Side-chain preferences of a minibinder against an archaeal CdiI domain protein

The target is the CdiI immunity protein domain-containing protein from Candidatus Bathyarchaeota archaeon.

Target sequence: MSLNEETIREFFEYVLKGDYAGVKSLTESLETLSLSEYELGYLNAMKGIVSMIKDSDSNVKQYLNEDFIKSRSLKFKEVLKLGSPMIDDYDKGFFECWIKFLKTALEYLKKS

Starting minibinder, the first template: NKKIEKILKNFKEKMAELILKRFGKKIEFKPIARAELEFPNPAEFLFKLVPDEDFIKILKESVELIEEVKAQ

The two are predicted to dock like this:
Amino acid sequence: MSLNEETIREFFEYVLKGDYAGVKSLTESLETLSLSEYELGYLNAMKGIVSMIKDSDSNVKQYLNEDFIKSRSLKFKEVLKLGSPMIDDYDKGFFECWIKFLKTALEYLKKS
Amino acid sequence: NKKIEKILKNFKEKMAELILKRFGKKIEFKPIARAELEFPNPAEFLFKLVPDEDFIKILKESVELIEEVKAQ
């Protein structure tokens, strides 16, 4: 199993639907791999997204609206532009994952 | 490079001061995404700290200093 776009898209759709059995199984499989720094950053962000969504004290809906998603995606992209050495491969994976999640969440909201 | 290491150390210290001021948290800042691990709720790091104007300013100033060293 690898971190490819199809697997990542399916992961985020499971998260947004609340299918935690699928999420847990996929995350556990990815943790057994020998991962690059980029992949470690990406996986850590995936775990952070799951944690945020599962937090019963958190109102995730305040973060998942169109204007908020677009605004935060721009800020994450701004951080990525800073480049090396301030931005390493772990940082790239981390912020690209969050950008991808926000894009997926926006698409999900438009379908609902 | 010792000049870049000093710039990164100063950056980390400025970030730790900002986090203490904004969130009341005393942490050792780890650049950049690794600092998320110090926040129990990732929303505080991602949605409050990262878009903070002082956070972005400190990042940009540190990058400018590093680029000056590389140009020498």
């Amino acid at each position: 199993m690898s971190l490819n776009e199809e697997t990542i898209r399916e992961f985020f759709e499971y998260v947004l639907k609340g299918d935690y059995a699928g999420v847990k199984s996929l995350t556990e499989s990815l943790e057994t791999l020998s991962l690059s720094e980029y992949e470690l950053g990406y996986l850590n962000a995936m775990k952070g997204i799951v944690s945020m969504i599962k937090d019963s004290d958190s109102n995730v809906k305040q973060y998942l609206n169109e204007d908020f998603i677009k605004s935060r995606s721009l800020k994450f992209k701004e951080v990525l532009k800073l480049g090396s050495p301030m931005i390493d491969d772990y940082d790239k994976g981390f912020f690209e994952c969050w950008i991808k999640f926000l894009k997926t969440a926006l698409e999900y909201l438009k379908k609902s | 490079n010792k000049k870049i290491e000093k710039i990164l150390k100063n950056f980390k210290e400025k970030m730790a001061e900002l986090i203490l001021k904004r969130f009341g948290k005393k942490i050792e800042f780890k650049p950049i995404a690794r600092a998320e691990l110090e926040f129990p709720n990732p929303a505080e790091f991602l949605f409050k700290l990262v878009p903070d104007e002082d956070f972005i300013k400190i990042l940009k100033e540190s990058v400018e200093l590093i680029e000056e060293v590389k140009a020498q």

All structures and binding outcomes described here are computed, not measured.

Candidate 1 carries the swap Arg34→Phe in the binder's second helix, where the arginine forms salt bridges with target Glu37 and Asp88 and lies against Tyr90. With Phe34 in place, the binder is predicted to underperform the template. No reliable bound pose emerges, probably because a phenyl ring offers those acidic residues neither a charge nor a hydrogen bond.

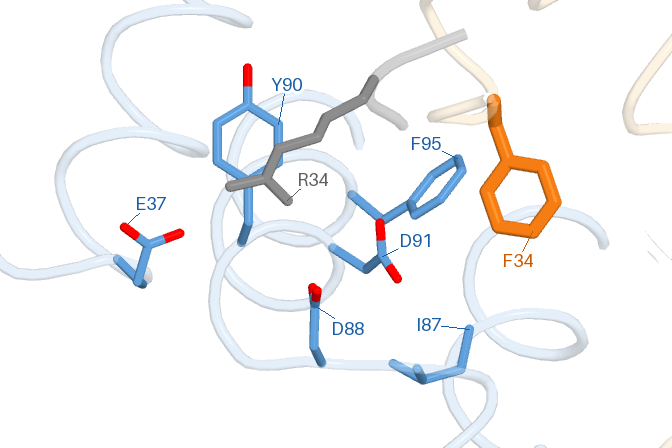
Arg34→Phe on the template's pose near target Glu37, Asp88 and Tyr90, with the old side chain gray, the new one orange and target residues blue. Here and below, any dashes link polar atoms that lie close in one sampled model; the text follows the consensus of the predictions, so the two can differ.

Candidate 2 carries Ala33→Leu in the same helix. The alanine sits against target Tyr90, Asp91 and Phe94, and its backbone hydrogen-bonds to Asp91. With this swap, predicted binding comes out about equal to the template's, and the swap is not kept. The leucine trades those partners for target Phe95, and gains and losses elsewhere seem to cancel.

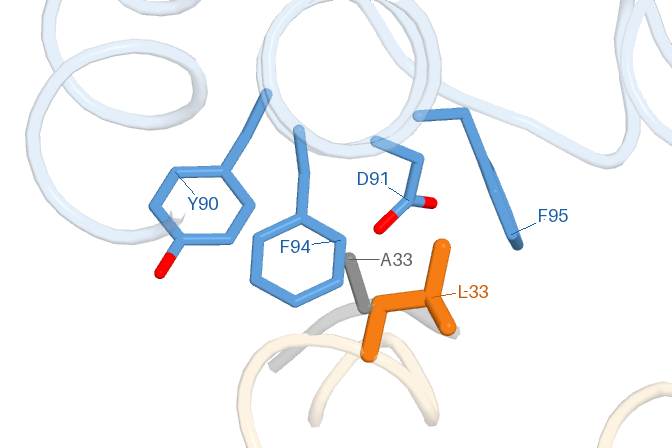
Ala33→Leu beside target Tyr90, Asp91, Phe94 and Phe95.

Candidate 3 combines Leu37→Lys + Phe47→Asn. Leu37 has no steady partner, whereas Phe47, in the third helix, nestles among target Met52, Tyr63, Phe68, Arg72 and Phe76. As long as both swaps are included, the binder is expected to underperform the template. Its placement becomes uncertain, more likely because a small amide cannot fill that largely aromatic pocket than because of the lysine.

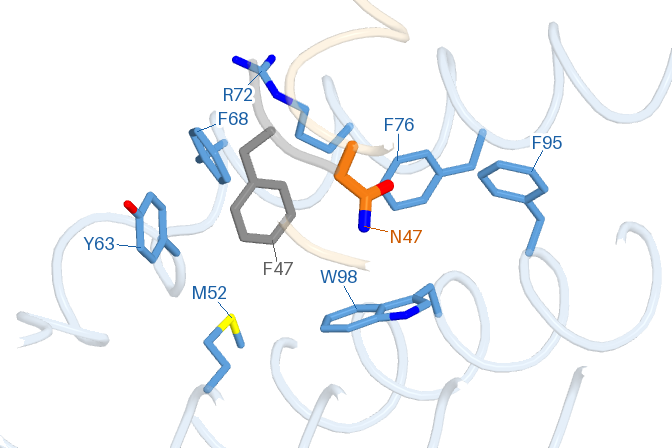
Phe47→Asn on the template's pose among target Met52, Tyr63, Phe68, Arg72 and Phe76.

Candidate 4 carries Leu46→Glu, at a third-helix position bordered by target Phe76, Phe94 and Trp98. With Glu46 in place, the modelled binder appears to fall short of the template. It has no dependable pose, consistent with the cost of burying a charge among aromatic rings.

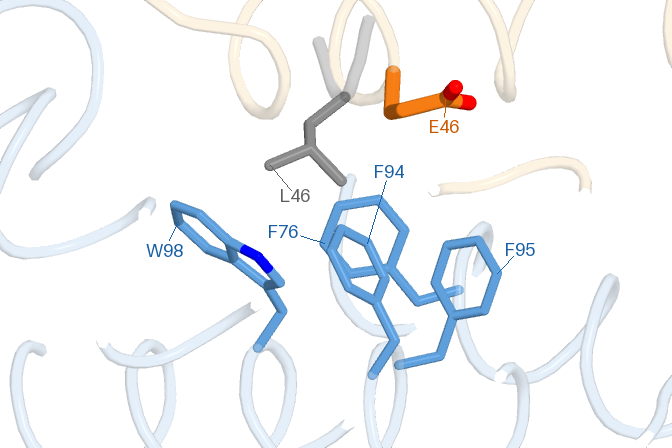
Leu46→Glu on the template's pose, facing target Phe76, Phe94, Phe95 and Trp98.

Candidate 5 carries Asn41→His, at a loop residue that only grazes target Asp55. With this swap, computed binding comes out level with the template, which is retained. The histidine is just as peripheral, suggesting that neither side chain contributes much.

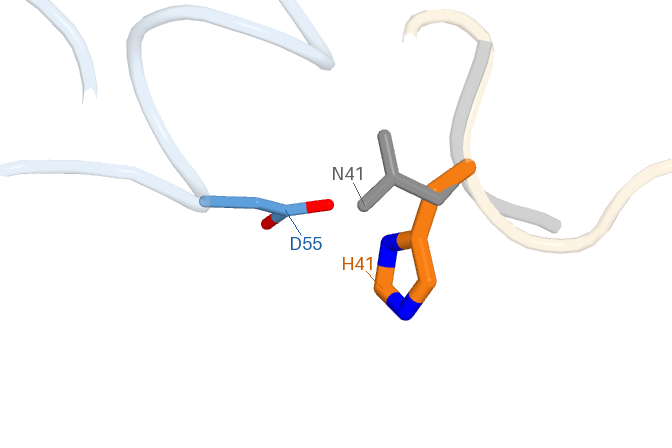
Asn41→His near target Asp55.

Candidate 6 combines Phe11→Glu + Ala33→Ser. Phe11, in the first helix, rests on target Met86, and the alanine adjoins target Tyr90, Asp91 and Phe94. As long as this pair is included, the binder is predicted to trail the template. No convincing complex forms. A carboxylate is plausibly a poor partner for methionine, though the serine may share the blame.

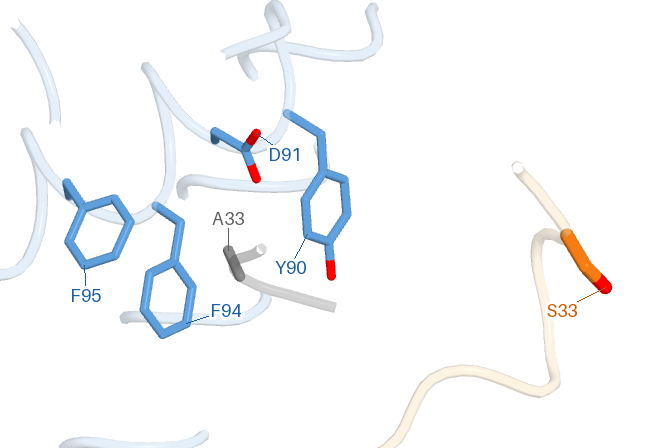
Ala33→Ser on the template's pose beside target Tyr90, Asp91 and Phe94.

Candidate 7 combines Ile32→Ala + Pro42→Ile + Lys70→Ile. The isoleucine contacts target Met86 and Phe95, the proline meets target Gly48, and the lysine skims target Ser84 and Pro85. With these swaps in place, the modelled binder appears to underperform the template. Its pose is unresolved. Lost hydrophobic bulk at position 32 is one possible cause, but the swaps cannot be separated.

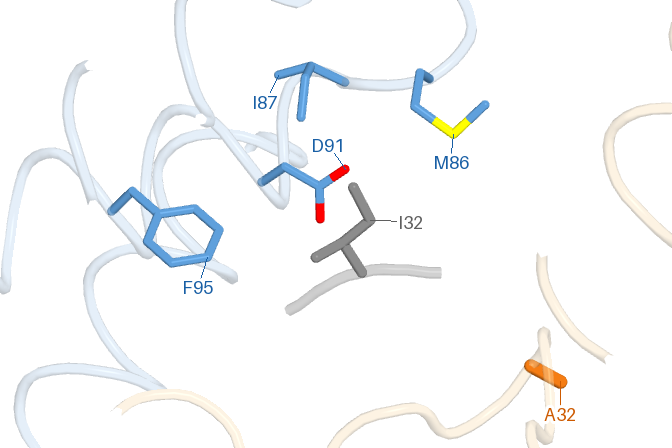
Ile32→Ala on the template's pose near target Met86, Ile87, Asp91 and Phe95.

Candidate 8 carries Ala33→Glu, again beside target Tyr90, Asp91 and Phe94. With this swap, predicted binding comes out about equal to the template's, and the template stands. The glutamate finds no steady partner and the binder shifts, giving its third helix new contacts with target Phe94, Phe95 and Trp98 that may offset those lost by the second.

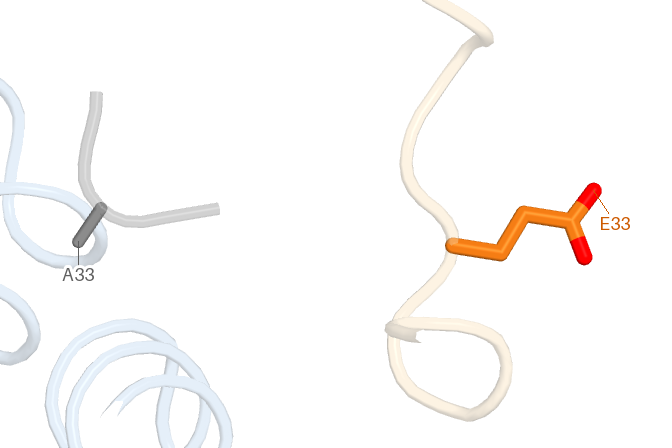
Ala33→Glu with the template laid onto the new pose and no target residue close enough to draw.

Candidate 9 combines Phe11→Met + Ile32→Arg + Leu46→Ile. The first two positions touch target Met86, the second also reaches target Phe95, and the leucine meets target Phe76, Phe94 and Trp98. As long as all three swaps are included, the binder is expected to underperform the template. It cannot be placed with confidence. Arginine in a hydrophobic site is a reasonable suspect, although it is not tested alone.

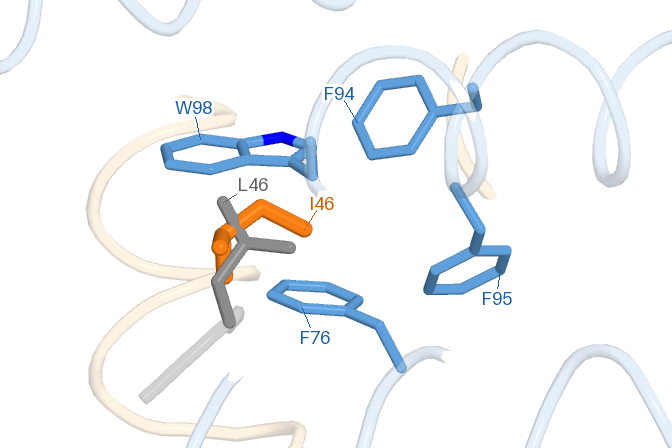
Leu46→Ile with target Phe76, Phe94, Phe95 and Trp98.

Candidate 10 carries Lys70→Trp near the end of the fourth helix, where the lysine brushes target Ser84 and Pro85. With Trp70 in place, the binder is predicted to match the template, which stays. The indole lies against target Pro85, perhaps too near the rim to add much.

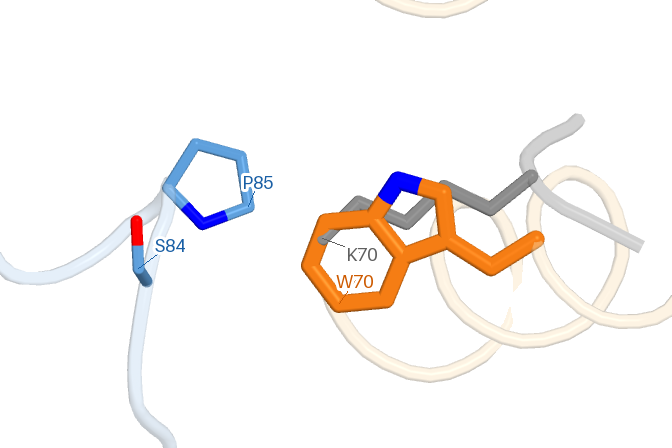
Lys70→Trp beside target Ser84 and Pro85.

Candidate 11 combines Ala33→Ser + Phe47→Val + Ile56→Tyr. The alanine adjoins target Asp91, the phenylalanine fills the pocket by target Tyr63 and Phe68, and the isoleucine lightly touches target Glu78 and Val79. With these swaps, computed binding comes out weaker than for the template. No clear pose results, possibly because valine, though hydrophobic, is too short for the pocket; the other swaps may contribute.

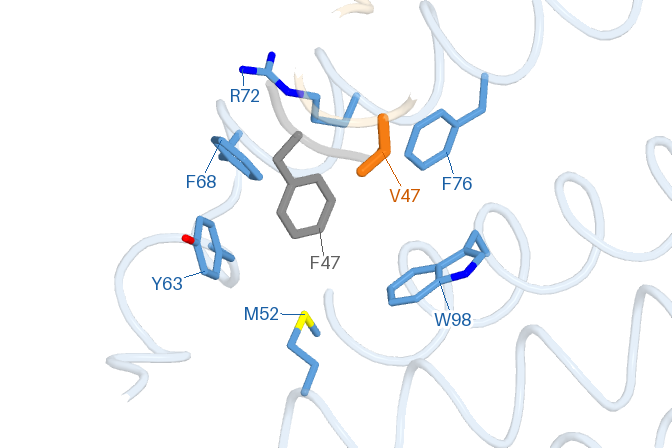
Phe47→Val on the template's pose among target Met52, Tyr63, Phe68 and Phe76.

Candidate 12 combines Glu17→Gln + Phe47→Asn + Val50→Ala. Glu17 makes no lasting contact, Phe47 occupies its pocket, and Val50 leans on target Phe76 and Phe95. As long as these swaps are included, the binder is predicted to lag behind the template. The bound arrangement is uncertain, plausibly because two nearby hydrophobic side chains shrink together.

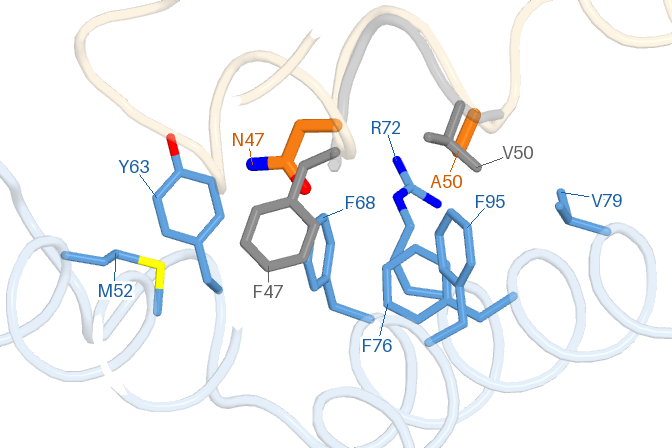
Phe47→Asn + Val50→Ala on the template's pose near target Tyr63, Phe68, Phe76 and Phe95.

Candidate 13 carries Leu46→Ile alone, at the site lined by target Phe76, Phe94 and Trp98. With Ile46 in place, the binder is predicted to outbind the template by a wide margin, and it becomes the new template. The isoleucine keeps those partners and adds target Phe95. Binder Phe47 trades packing against target Arg72 for Trp98, and binder Leu59 reaches target Val79. Branching closer to the backbone apparently fits this aromatic cluster better, which points to the accompanying swaps as the problem in candidate 9.

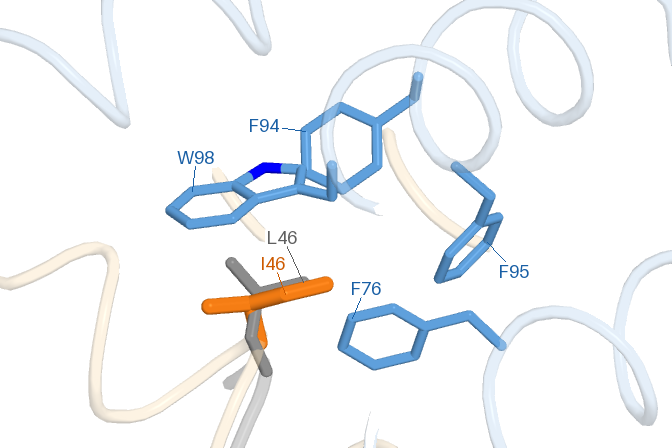
Leu46→Ile among target Phe76, Phe94, Phe95 and Trp98.

Candidate 14 combines Pro42→His + Ala43→Leu + Lys60→His. The old residues respectively touch target Gly48, Tyr63 and Glu78, the last with a salt bridge. With these swaps, predicted binding comes out weaker than for the template. His42 hydrogen-bonds to the backbone of target Gly48, Leu43 meets target Met52 instead of Tyr63, and His60 has only a hydrogen bond to target Glu78. Losing the salt bridge, along with binder Leu59's contact with target Val79, may outweigh the gains.

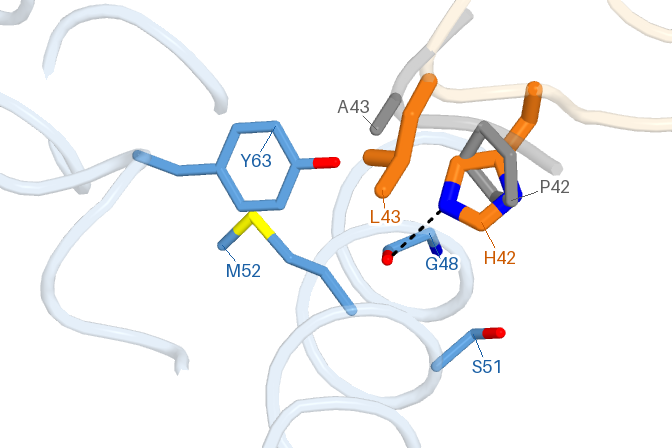
Pro42→His + Ala43→Leu near target Gly48, Ser51, Met52 and Tyr63.

Candidate 15 combines Pro31→Ser + Pro51→Glu + Ile66→His. Loop residue Pro31 grazes target Asp91, third-helix Pro51 touches target Arg72 and Lys75, and fourth-helix Ile66 covers target Pro85 and Met86. As long as these swaps are included, the binder is expected to outbind the template, and all three carry forward. Glu51 forms a salt bridge with target Arg72, while binder His66 keeps the isoleucine's partners and Ser31 makes only glancing contacts. The new charge pair is a plausible cause, but no variant isolates it.

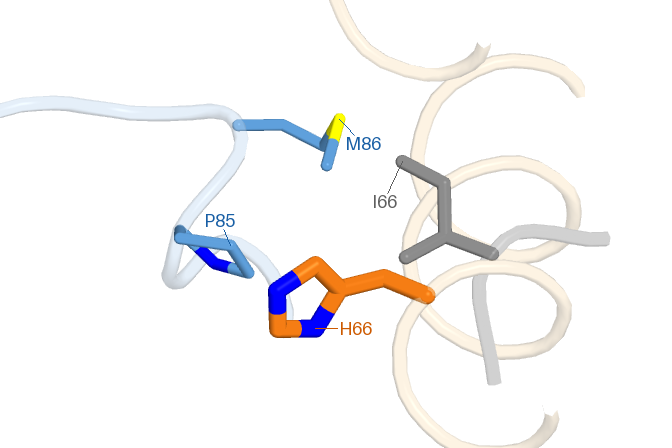
Ile66→His against target Pro85 and Met86.

Candidate 16 combines Glu36→Thr + Ile56→Trp. The second-helix glutamate rests on target Phe94, and the fourth-helix isoleucine now lies against target Glu78. With both swaps in place, the modelled binder appears to outbind the template, and replaces it. Thr36 retains target Phe94, while Trp56 spans target Lys75, Glu78 and Val79. Binder Ser31 and Glu51 gain hydrogen bonds to target Asp91 and Ser71, respectively, though some packing is lost elsewhere. The indole's broader coverage may help, but the gain belongs to the pair.

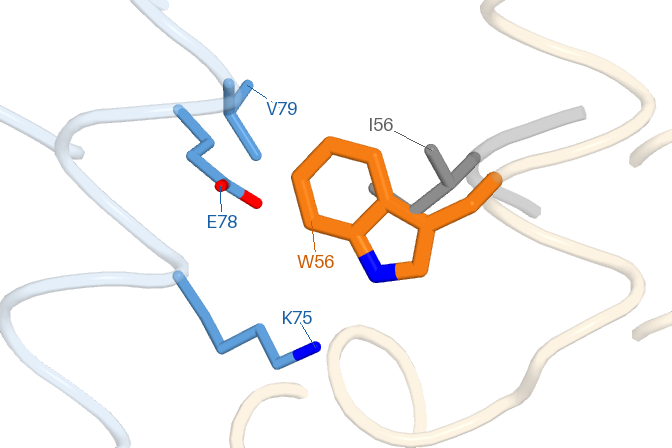
Ile56→Trp beside target Lys75, Glu78 and Val79.

Candidate 17 combines Arg34→Tyr + Ile46→Tyr. The arginine pairs with target Glu37 and lies on Tyr90, and the isoleucine contacts target Phe76, Phe94 and Phe95. With these swaps, predicted binding comes out far weaker than for the template. Tyr34 replaces the salt bridge with a hydrogen bond, and Tyr46 hydrogen-bonds to target Trp98 but loses Phe95. Hydrogen bonds from binder Phe47 and Glu51 to target Arg72 and Ser71 also disappear. The larger ring may disturb the third helix, and the lost charge may add to the cost.

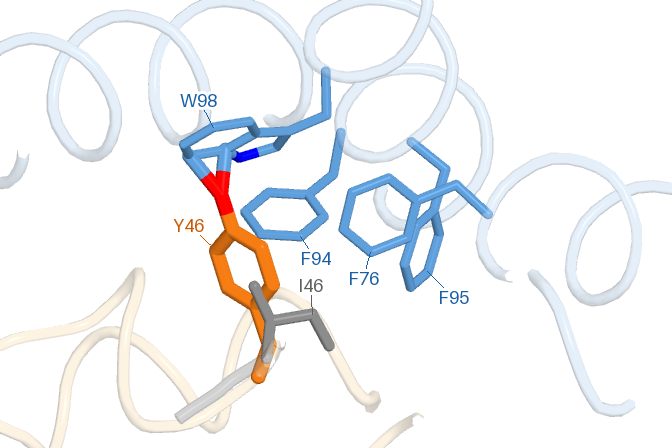
Ile46→Tyr among target Phe76, Phe94, Phe95 and Trp98.

The best design overall is candidate 16, predicted to bind far better than the start. It carries Pro31→Ser + Glu36→Thr + Leu46→Ile + Pro51→Glu + Ile56→Trp + Ile66→His.

Final sequence: NKKIEKILKNFKEKMAELILKRFGKKIEFKSIARATLEFPNPAEFIFKLVEDEDFWKILKESVELHEEVKAQ

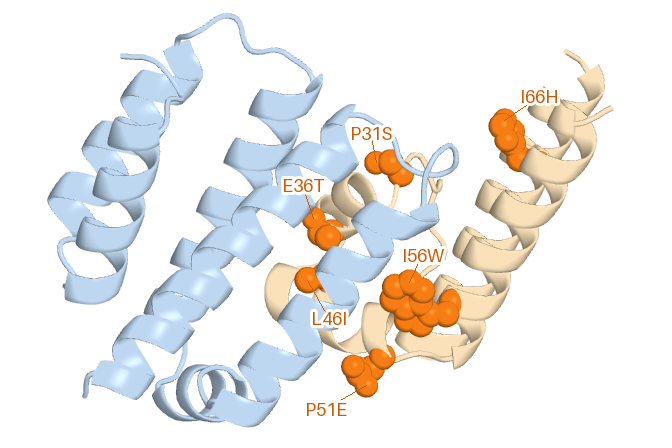
The final complex, with the target pale blue, the binder pale orange and side chains that differ from the start as orange spheres.

Against this target, the predictions favor a closely fitted hydrophobic face on the binder's third helix. Isoleucine at 46, against target Phe76, Phe94 and Phe95, has the clearest support, alongside phenylalanine at 47 in the adjoining pocket and valine at 50. They also favor arginine at 34 near target Glu37 and, on evidence from combined swaps only, glutamate at 51 near target Arg72, tryptophan at 56 by target Val79, and hydrophobic residues at 11 and 32 facing target Met86 and Phe95. Binder positions 33, 41 and 70 tolerate the single swaps tried, without benefit. The predictions argue against negative charge at 46 and phenylalanine at 34 and, less directly, against tyrosine at 46 and small or polar side chains at 47.